Researcher: The target is RsmD, a bacterial methyltransferase that modifies guanine 966 of 16S ribosomal RNA.

Its sequence is MRVIAGTARGRPLTVPPGRDVRPTSDKVREAMFSSLGDVVAGAHVLDLFAGSGALGIEALSRGARHAVLVERSPRAVAAIRQNLARTGLAERARVVTLDAARFCRRPGGHFGLVLADPPYAEPLATVYALLGMLHDAGALAPGATVVVERDRRDAGPQPPPFLAPRRERTYGDTLLRYLQLREEAPD

The starting design, a 92-residue minibinder, is MTKEEIEKKFDKIKKIVNEFSDAKIKGKLDKEIKKHFGEKIVEKIIKLEFLVFSYAYDYEDEDVEELKEKLEKMEELNKYYVKVYKFLEKNK

Backbone model:
Amino acid sequence: MRVIAGTARGRPLTVPPGRDVRPTSDKVREAMFSSLGDVVAGAHVLDLFAGSGALGIEALSRGARHAVLVERSPRAVAAIRQNLARTGLAERARVVTLDAARFCRRPGGHFGLVLADPPYAEPLATVYALLGMLHDAGALAPGATVVVERDRRDAGPQPPPFLAPRRERTYGDTLLRYLQLREEAPD
Amino acid sequence: MTKEEIEKKFDKIKKIVNEFSDAKIKGKLDKEIKKHFGEKIVEKIIKLEFLVFSYAYDYEDEDVEELKEKLEKMEELNKYYVKVYKFLEKNK
């Protein structure tokens, strides 16, 4: 696994061993960031299920301003910190050692790009509930983009009403769902 | 200085930074800021933003003296942020 583009292009990334969760492939990650395009540059990014940090680090390499990488596993956190050091991106990143649900209760940030690549067994409904907690806490910046990665056979429920579907793409068994925060009606 | 007093001062800085961070064109703004104020000011603004969004995560793990040091850095950097913000408001 390696950084695909940007300032850290080609730098190797360590993936934590012994997990049942399938990491995002280089092919899927390349397709995701190609589709995001100009959304990434200058963004304040949340990598909600960071794993190795590959998604958040790719965003930083491509010009994201800051990233918060949420991960509860000590082995995965160690891999994230090693990968941040190898890529020279540690000063633009904050690693948060918490369960995603606990993080979303008090997210502390204001994010323009949220990347959600949950573990294999995590229900989509749970992921959407976490996005609702971020929304209720005011952590989604105006026009925020949310990307949810799923098994393509796990269609799950519809996105929450505050997120407009923008795009879906399938790459092998992987579904990428691109959502955007709806503008609030003026009152 | 108590944690409560530190938090009050932090909240004032956070409000200012959040108003700027809502700008959808931050990459564009960095170029305009660099053109007018120079590259070192851009670096200071980025540093302030990092300290502000990290603070909520530092609060639980750090003692009062560590938080006070971060607040003092934020207050110093905020002088540059306010100067830039006033420029952007005037020239938008």

What is the site like?

Modeller: It spans target strands bearing His44, His66, Val68, Arg94 and Val96, with Arg65, Phe103 and the loop from Arg106 to His110 nearby. The binder meets it mainly through helix 3. All structures and binding effects here are computed, not measured.

Researcher: Each step mutates the binder's best version so far, the parent. First comes Phe53Met/Ser54Asn, in helix 3. Phe53 rests against target His44 and His66, and Ser54 against Arg94.

Modeller: The pair is predicted to improve binding and becomes the parent. Met53 lies against target His66 and Val68, and Asn54 hydrogen-bonds to Arg94. A flexible methionine may fit the strands better, and the longer amide may reach the arginine more easily.

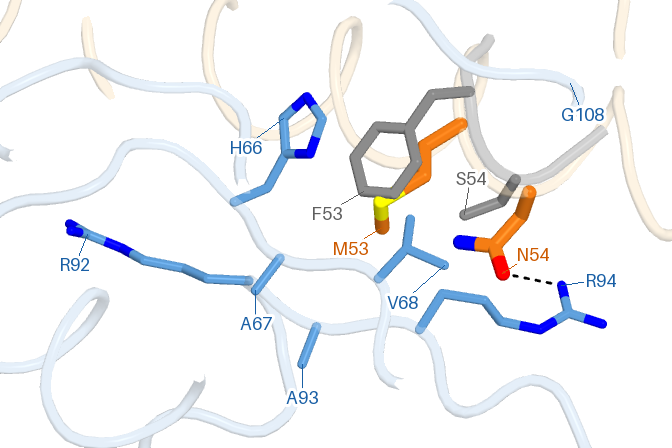
Phe53Met/Ser54Asn near target His66, Val68 and Arg94, with old side chains gray, new ones orange and target residues blue. Dashes in these pictures mark polar contacts in a single prediction; the text counts only contacts that most of the models share.

Researcher: What about Asp22His/Tyr57Glu? Asp22, in helix 1, hydrogen-bonds to target His110 and touches Pro142. Tyr57, in helix 3, covers Val68, Arg94, Val96, Phe103 and Pro107, hydrogen-bonding to the proline's backbone.

Modeller: The calculation strongly disfavors it and finds no reliable binding arrangement. A charge on that largely hydrophobic patch is probably costly, though losing Asp22 could also matter.

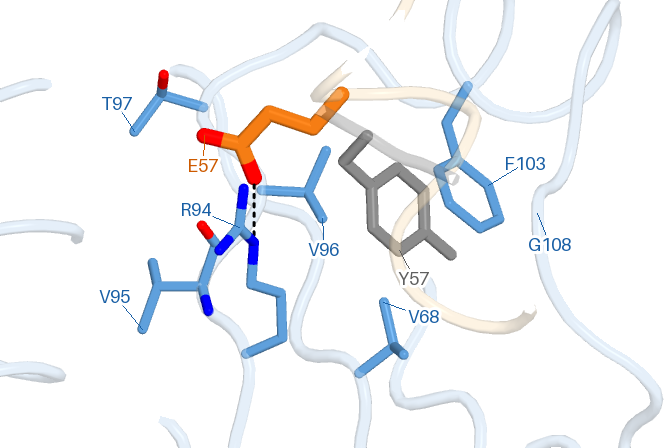
Tyr57Glu near target Val68, Arg94, Val96 and Phe103.

Researcher: And Ser21Lys/Asp30Asn/Phe50Tyr? Ser21, in helix 1, grazes target His44 and His110. Asp30, in helix 2, forms a salt bridge with Arg65, and Phe50, in helix 3, touches Glu91.

Modeller: These are predicted to be severely damaging, leaving the binder's placement uncertain. Removing an acid and adding a lysine may suit this arginine-rich site poorly, but the tyrosine could equally be responsible.

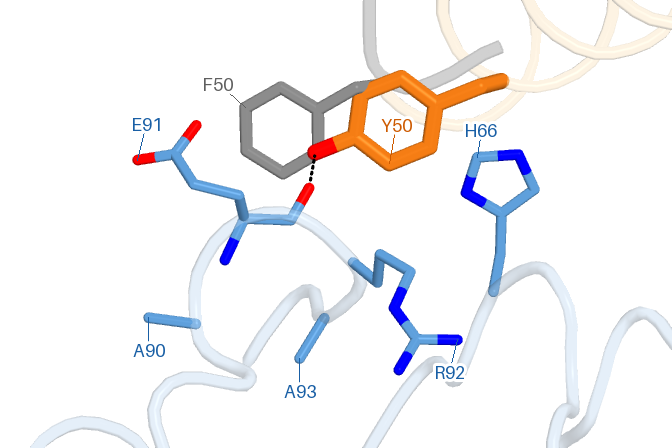
Phe50Tyr near target His66, Glu91 and Arg92.

Researcher: Next is Tyr57Ile/Glu62Leu. Tyr57 still covers the patch around target Val96, while Glu62, in a binder loop, has no lasting partner.

Modeller: This is predicted to be advantageous, and both carry forward. Ile57 sits against target Val68, Arg94, Val96 and Gly108, and Leu62 stays clear. A branched hydrocarbon seems to suit the valines, even without the tyrosine's hydrogen bond, though its share of the gain is unknown.

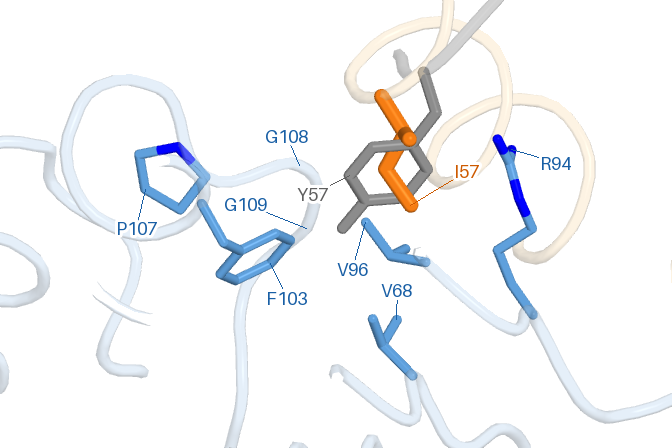
Tyr57Ile near target Val68, Arg94, Val96 and Gly108.

Researcher: How does Glu49Tyr/Ala56Ser fare, in helix 3? Glu49 touches target His44 and pairs with Arg65, and Ala56 lies against Gly108.

Modeller: Binding is predicted to be greatly impaired, and no dependable complex emerges. The lost salt bridge or a hydroxyl crowding the target loop might explain it.

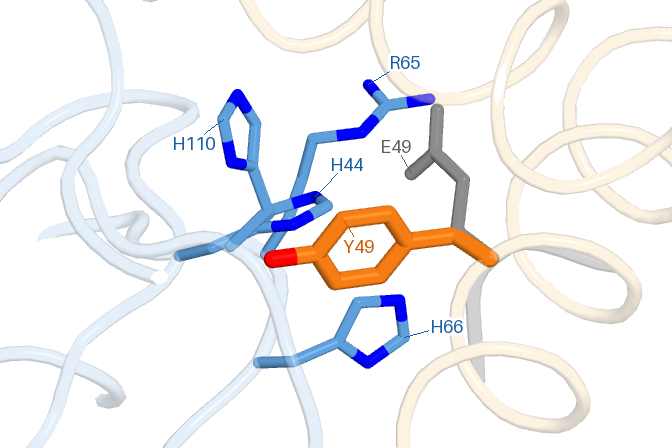
Glu49Tyr, overlaid on the parent's pose, near target His44, Arg65 and His110.

Researcher: Consider Ile25Asn/Ile46Asp/Tyr81Met. Ile46, in helix 3, leans on target Arg65. Ile25 and Tyr81, in helices 1 and 4, make no steady contact.

Modeller: The calculation favors this set, making it the parent. Asp46 forms salt bridges with target Arg65 and Arg92, while the other two remain off the interface. Charge complementarity is the likeliest reason.

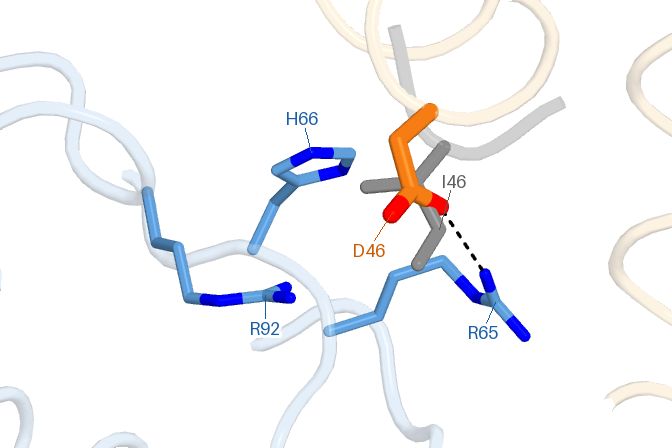
Ile46Asp near target Arg65, His66 and Arg92.

Researcher: What does Asp58Ser do alone? Asp58, in helix 3, has a salt bridge to target Arg94.

Modeller: It is predicted to be highly damaging, with no convincing bound structure. Serine is short and neutral, so it presumably cannot replace an ion pair that anchors the helix.

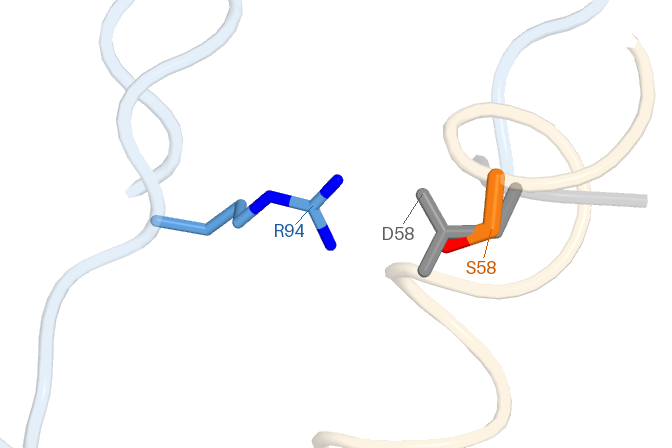
Asp58Ser beside target Arg94.

Researcher: Then there is Met53Leu/Asn54Val/Ile57Gly. Met53 touches target His66 and Val68, Asn54 hydrogen-bonds to Arg94, and Ile57 covers the valine patch.

Modeller: The trio is predicted to impair binding, so the parent stays. The binder shifts, and Leu53 additionally reaches target His44, Gly109 and Phe111. However, Val54 cannot keep the hydrogen bond, Gly57 only skims the patch, and binder Glu60 loses Arg106. Those losses probably outweigh the wider contact.

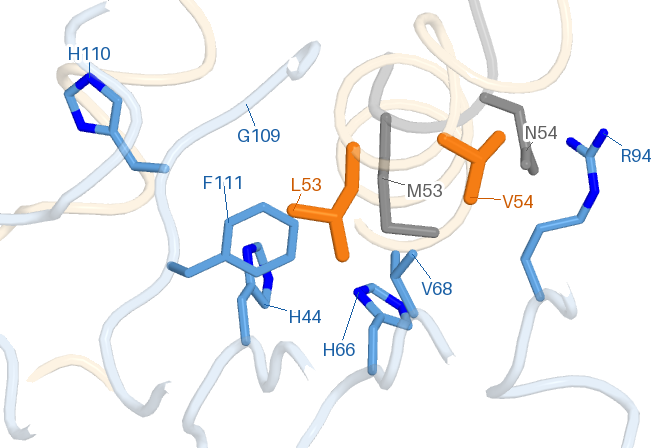
Met53Leu/Asn54Val near target His44, His66, Val68 and Arg94.

Researcher: What of Asp22Glu/Ala56Asn/Glu60Phe? Asp22 holds target His110, Ala56 meets Gly108, and Glu60, in helix 3, pairs with Arg106.

Modeller: They are heavily disfavored by the calculation, which cannot place the binder reliably. Added bulk beside the target loop, a lost salt bridge or a displaced carboxylate could each be the cause.

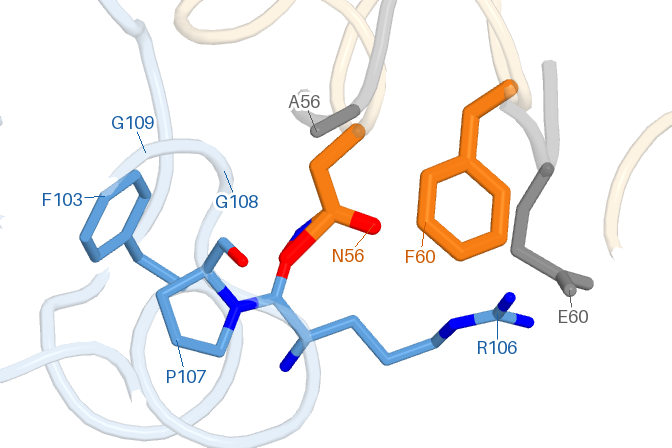
Ala56Asn/Glu60Phe near target Arg106, Pro107 and Gly108.

Researcher: Suppose Glu49Tyr comes by itself. Glu49 now hydrogen-bonds to target His44 and still pairs with Arg65.

Modeller: Here it is predicted to improve binding and is kept. Tyr49 packs against and hydrogen-bonds to target His44, and also bonds to the His110 backbone. The ring apparently bridges strand and loop. Binder Asp46 loses Arg92 but keeps Arg65, which may make the glutamate dispensable. The earlier failure could reflect Ala56Ser or the different parent.

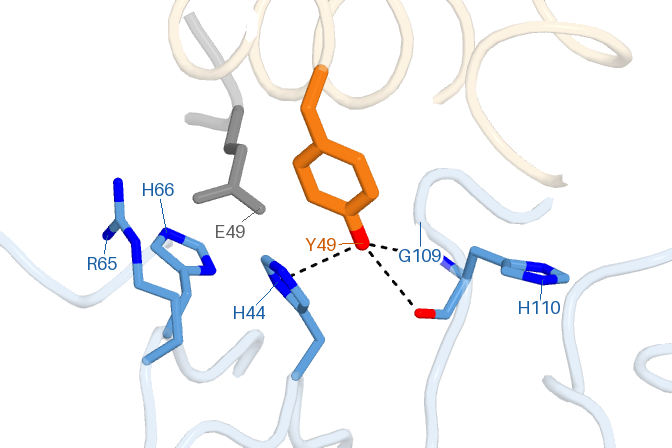
Glu49Tyr near target His44, Arg65 and His110.

Researcher: And Asn25Asp/Tyr59Arg? Asn25 has no regular partner, while Tyr59, in helix 3, lies against target Arg106.

Modeller: That is predicted to impair binding severely. Neither new residue holds a contact, and binder Phe50 and Met53 lose some packing, although Glu60 gains a salt bridge with target Arg106. Replacing a ring with a like charge beside that arginine is the likelier culprit.

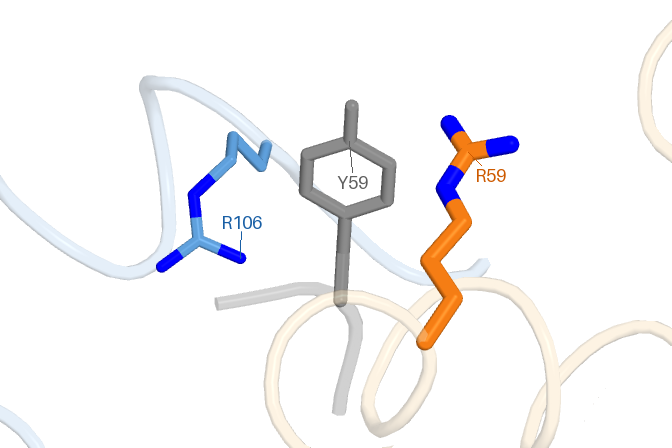
Tyr59Arg beside target Arg106.

Researcher: What happens with Tyr49Phe/Phe50Tyr/Met53Ala? Tyr49 links target His44 and His110. Phe50 touches His44, Arg65 and His66, and Met53 spans His66, Val68, Arg94, Gly108 and Gly109.

Modeller: The calculation disfavors this sharply and yields no trustworthy complex. Phenylalanine lacks the bonding hydroxyl, and alanine probably leaves a cavity. Phe50Tyr also featured in an earlier failure, but never alone.

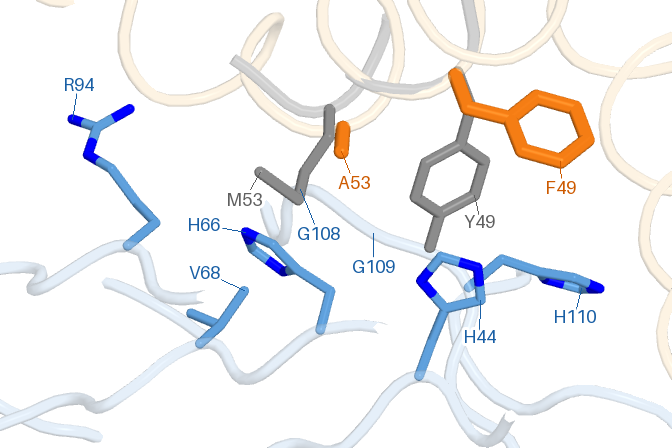
Tyr49Phe and Met53Ala, overlaid on the parent's pose, near target His44, His66, Val68 and His110.

Researcher: Take Ala23Met, in helix 1, where the alanine makes no steady target contact.

Modeller: It is predicted to be damaging and is dropped. Met23 has no partner either, yet binder Phe50 loses target His44 and Met53 loses Gly109. The contacts don't reveal why, though extra bulk might nudge the binder's helices.

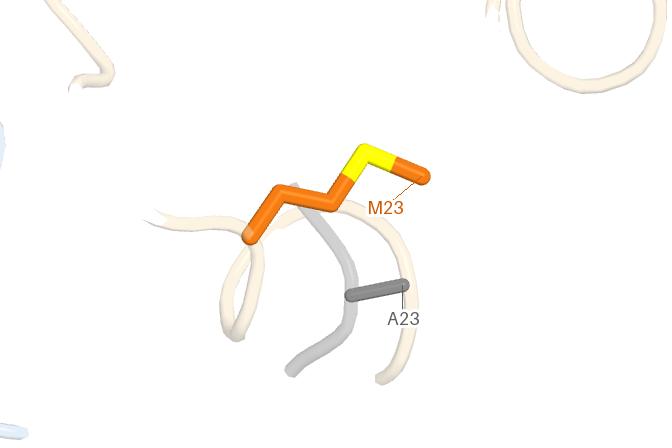
Ala23Met, with no target residue close enough to draw.

Researcher: How about Ser21Gln/Ala56Ser/Lys73Glu? Ser21 brushes target His44 and His110, Ala56 now just skirts Arg106 to Gly108, and Lys73, in helix 4, is off the interface.

Modeller: The combination is predicted to be advantageous and becomes the parent. Contacts are essentially unchanged, so they don't explain the gain. A more negative binder may suit the target's arginines. Ser56 is evidently acceptable in this setting, so its earlier failure with Tyr49 seems to depend on context.

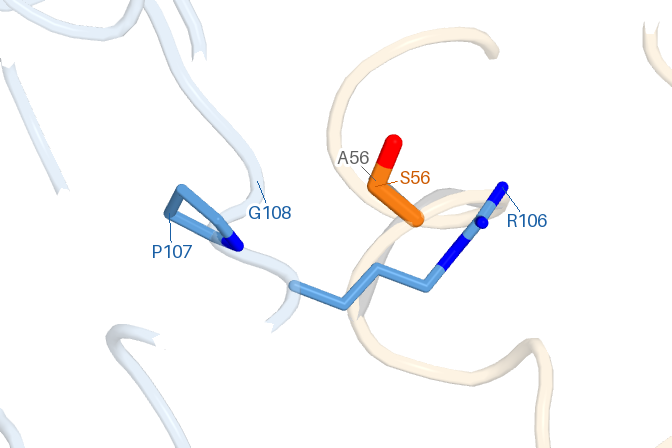
Ala56Ser near target Arg106, Pro107 and Gly108.

Researcher: And Asp22Glu/Tyr59Leu/Glu60Met? Asp22 meets target His110 and Pro142, Tyr59 rests on Arg106, and Glu60 now pairs with Arg102.

Modeller: These are predicted to be very damaging, with no credible pose, and the parent stands. Losing the ring and the acid probably weakens the hold on those arginines. Every variant replacing Asp22 also fares badly, though always alongside other mutations.

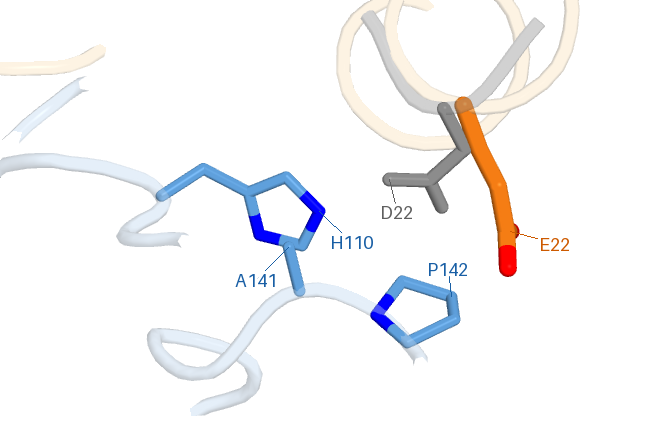
Asp22Glu, overlaid on the parent's pose, near target His110, Ala141 and Pro142.

Researcher: Which design is best overall?

Modeller: The one completed by Ser21Gln/Ala56Ser/Lys73Glu. It also carries Ile25Asn, Ile46Asp, Glu49Tyr, Phe53Met, Ser54Asn, Tyr57Ile, Glu62Leu and Tyr81Met. The calculation favors it far above the start and models its interface confidently.

Its sequence is MTKEEIEKKFDKIKKIVNEFQDAKNKGKLDKEIKKHFGEKIVEKIDKLYFLVMNYSIDYEDLDVEELKEKLEEMEELNKYMVKVYKFLEKNK

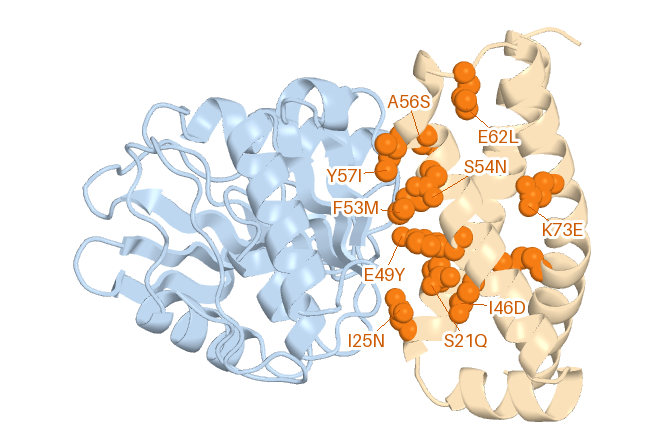
The final complex, with the target pale blue, the binder pale orange and side chains differing from the start as orange spheres.

Researcher: So what does this target want from a binder?

Modeller: The predictions favor a helix with a hydrophobic middle and acidic flanks. Binder Phe50, Met53 and Ile57 cover the target surface from His44 and His66 to Val96 and Phe103. Tyr49 links target His44 to the His110 backbone, Asn54 hydrogen-bonds to Arg94, and Tyr59 lies against Arg106.

Binder acids answer the target's arginines: Asp46 meets Arg65, Asp58 meets Arg94, Glu60 meets Arg102 and Glu7 meets Arg106. Helix 1 also supplies Asp22 for target His110. Single mutations give the clearest support, for Asp58 and Tyr49.

The predictions argue against removing the acid at binder position 58 or adding methionine at 23. Less certainly, because these mutations come in groups, they discourage tiny side chains at 53 or 57, a charge at 57, tyrosine at 50, arginine at 59, and replacing Asp22 or Glu60.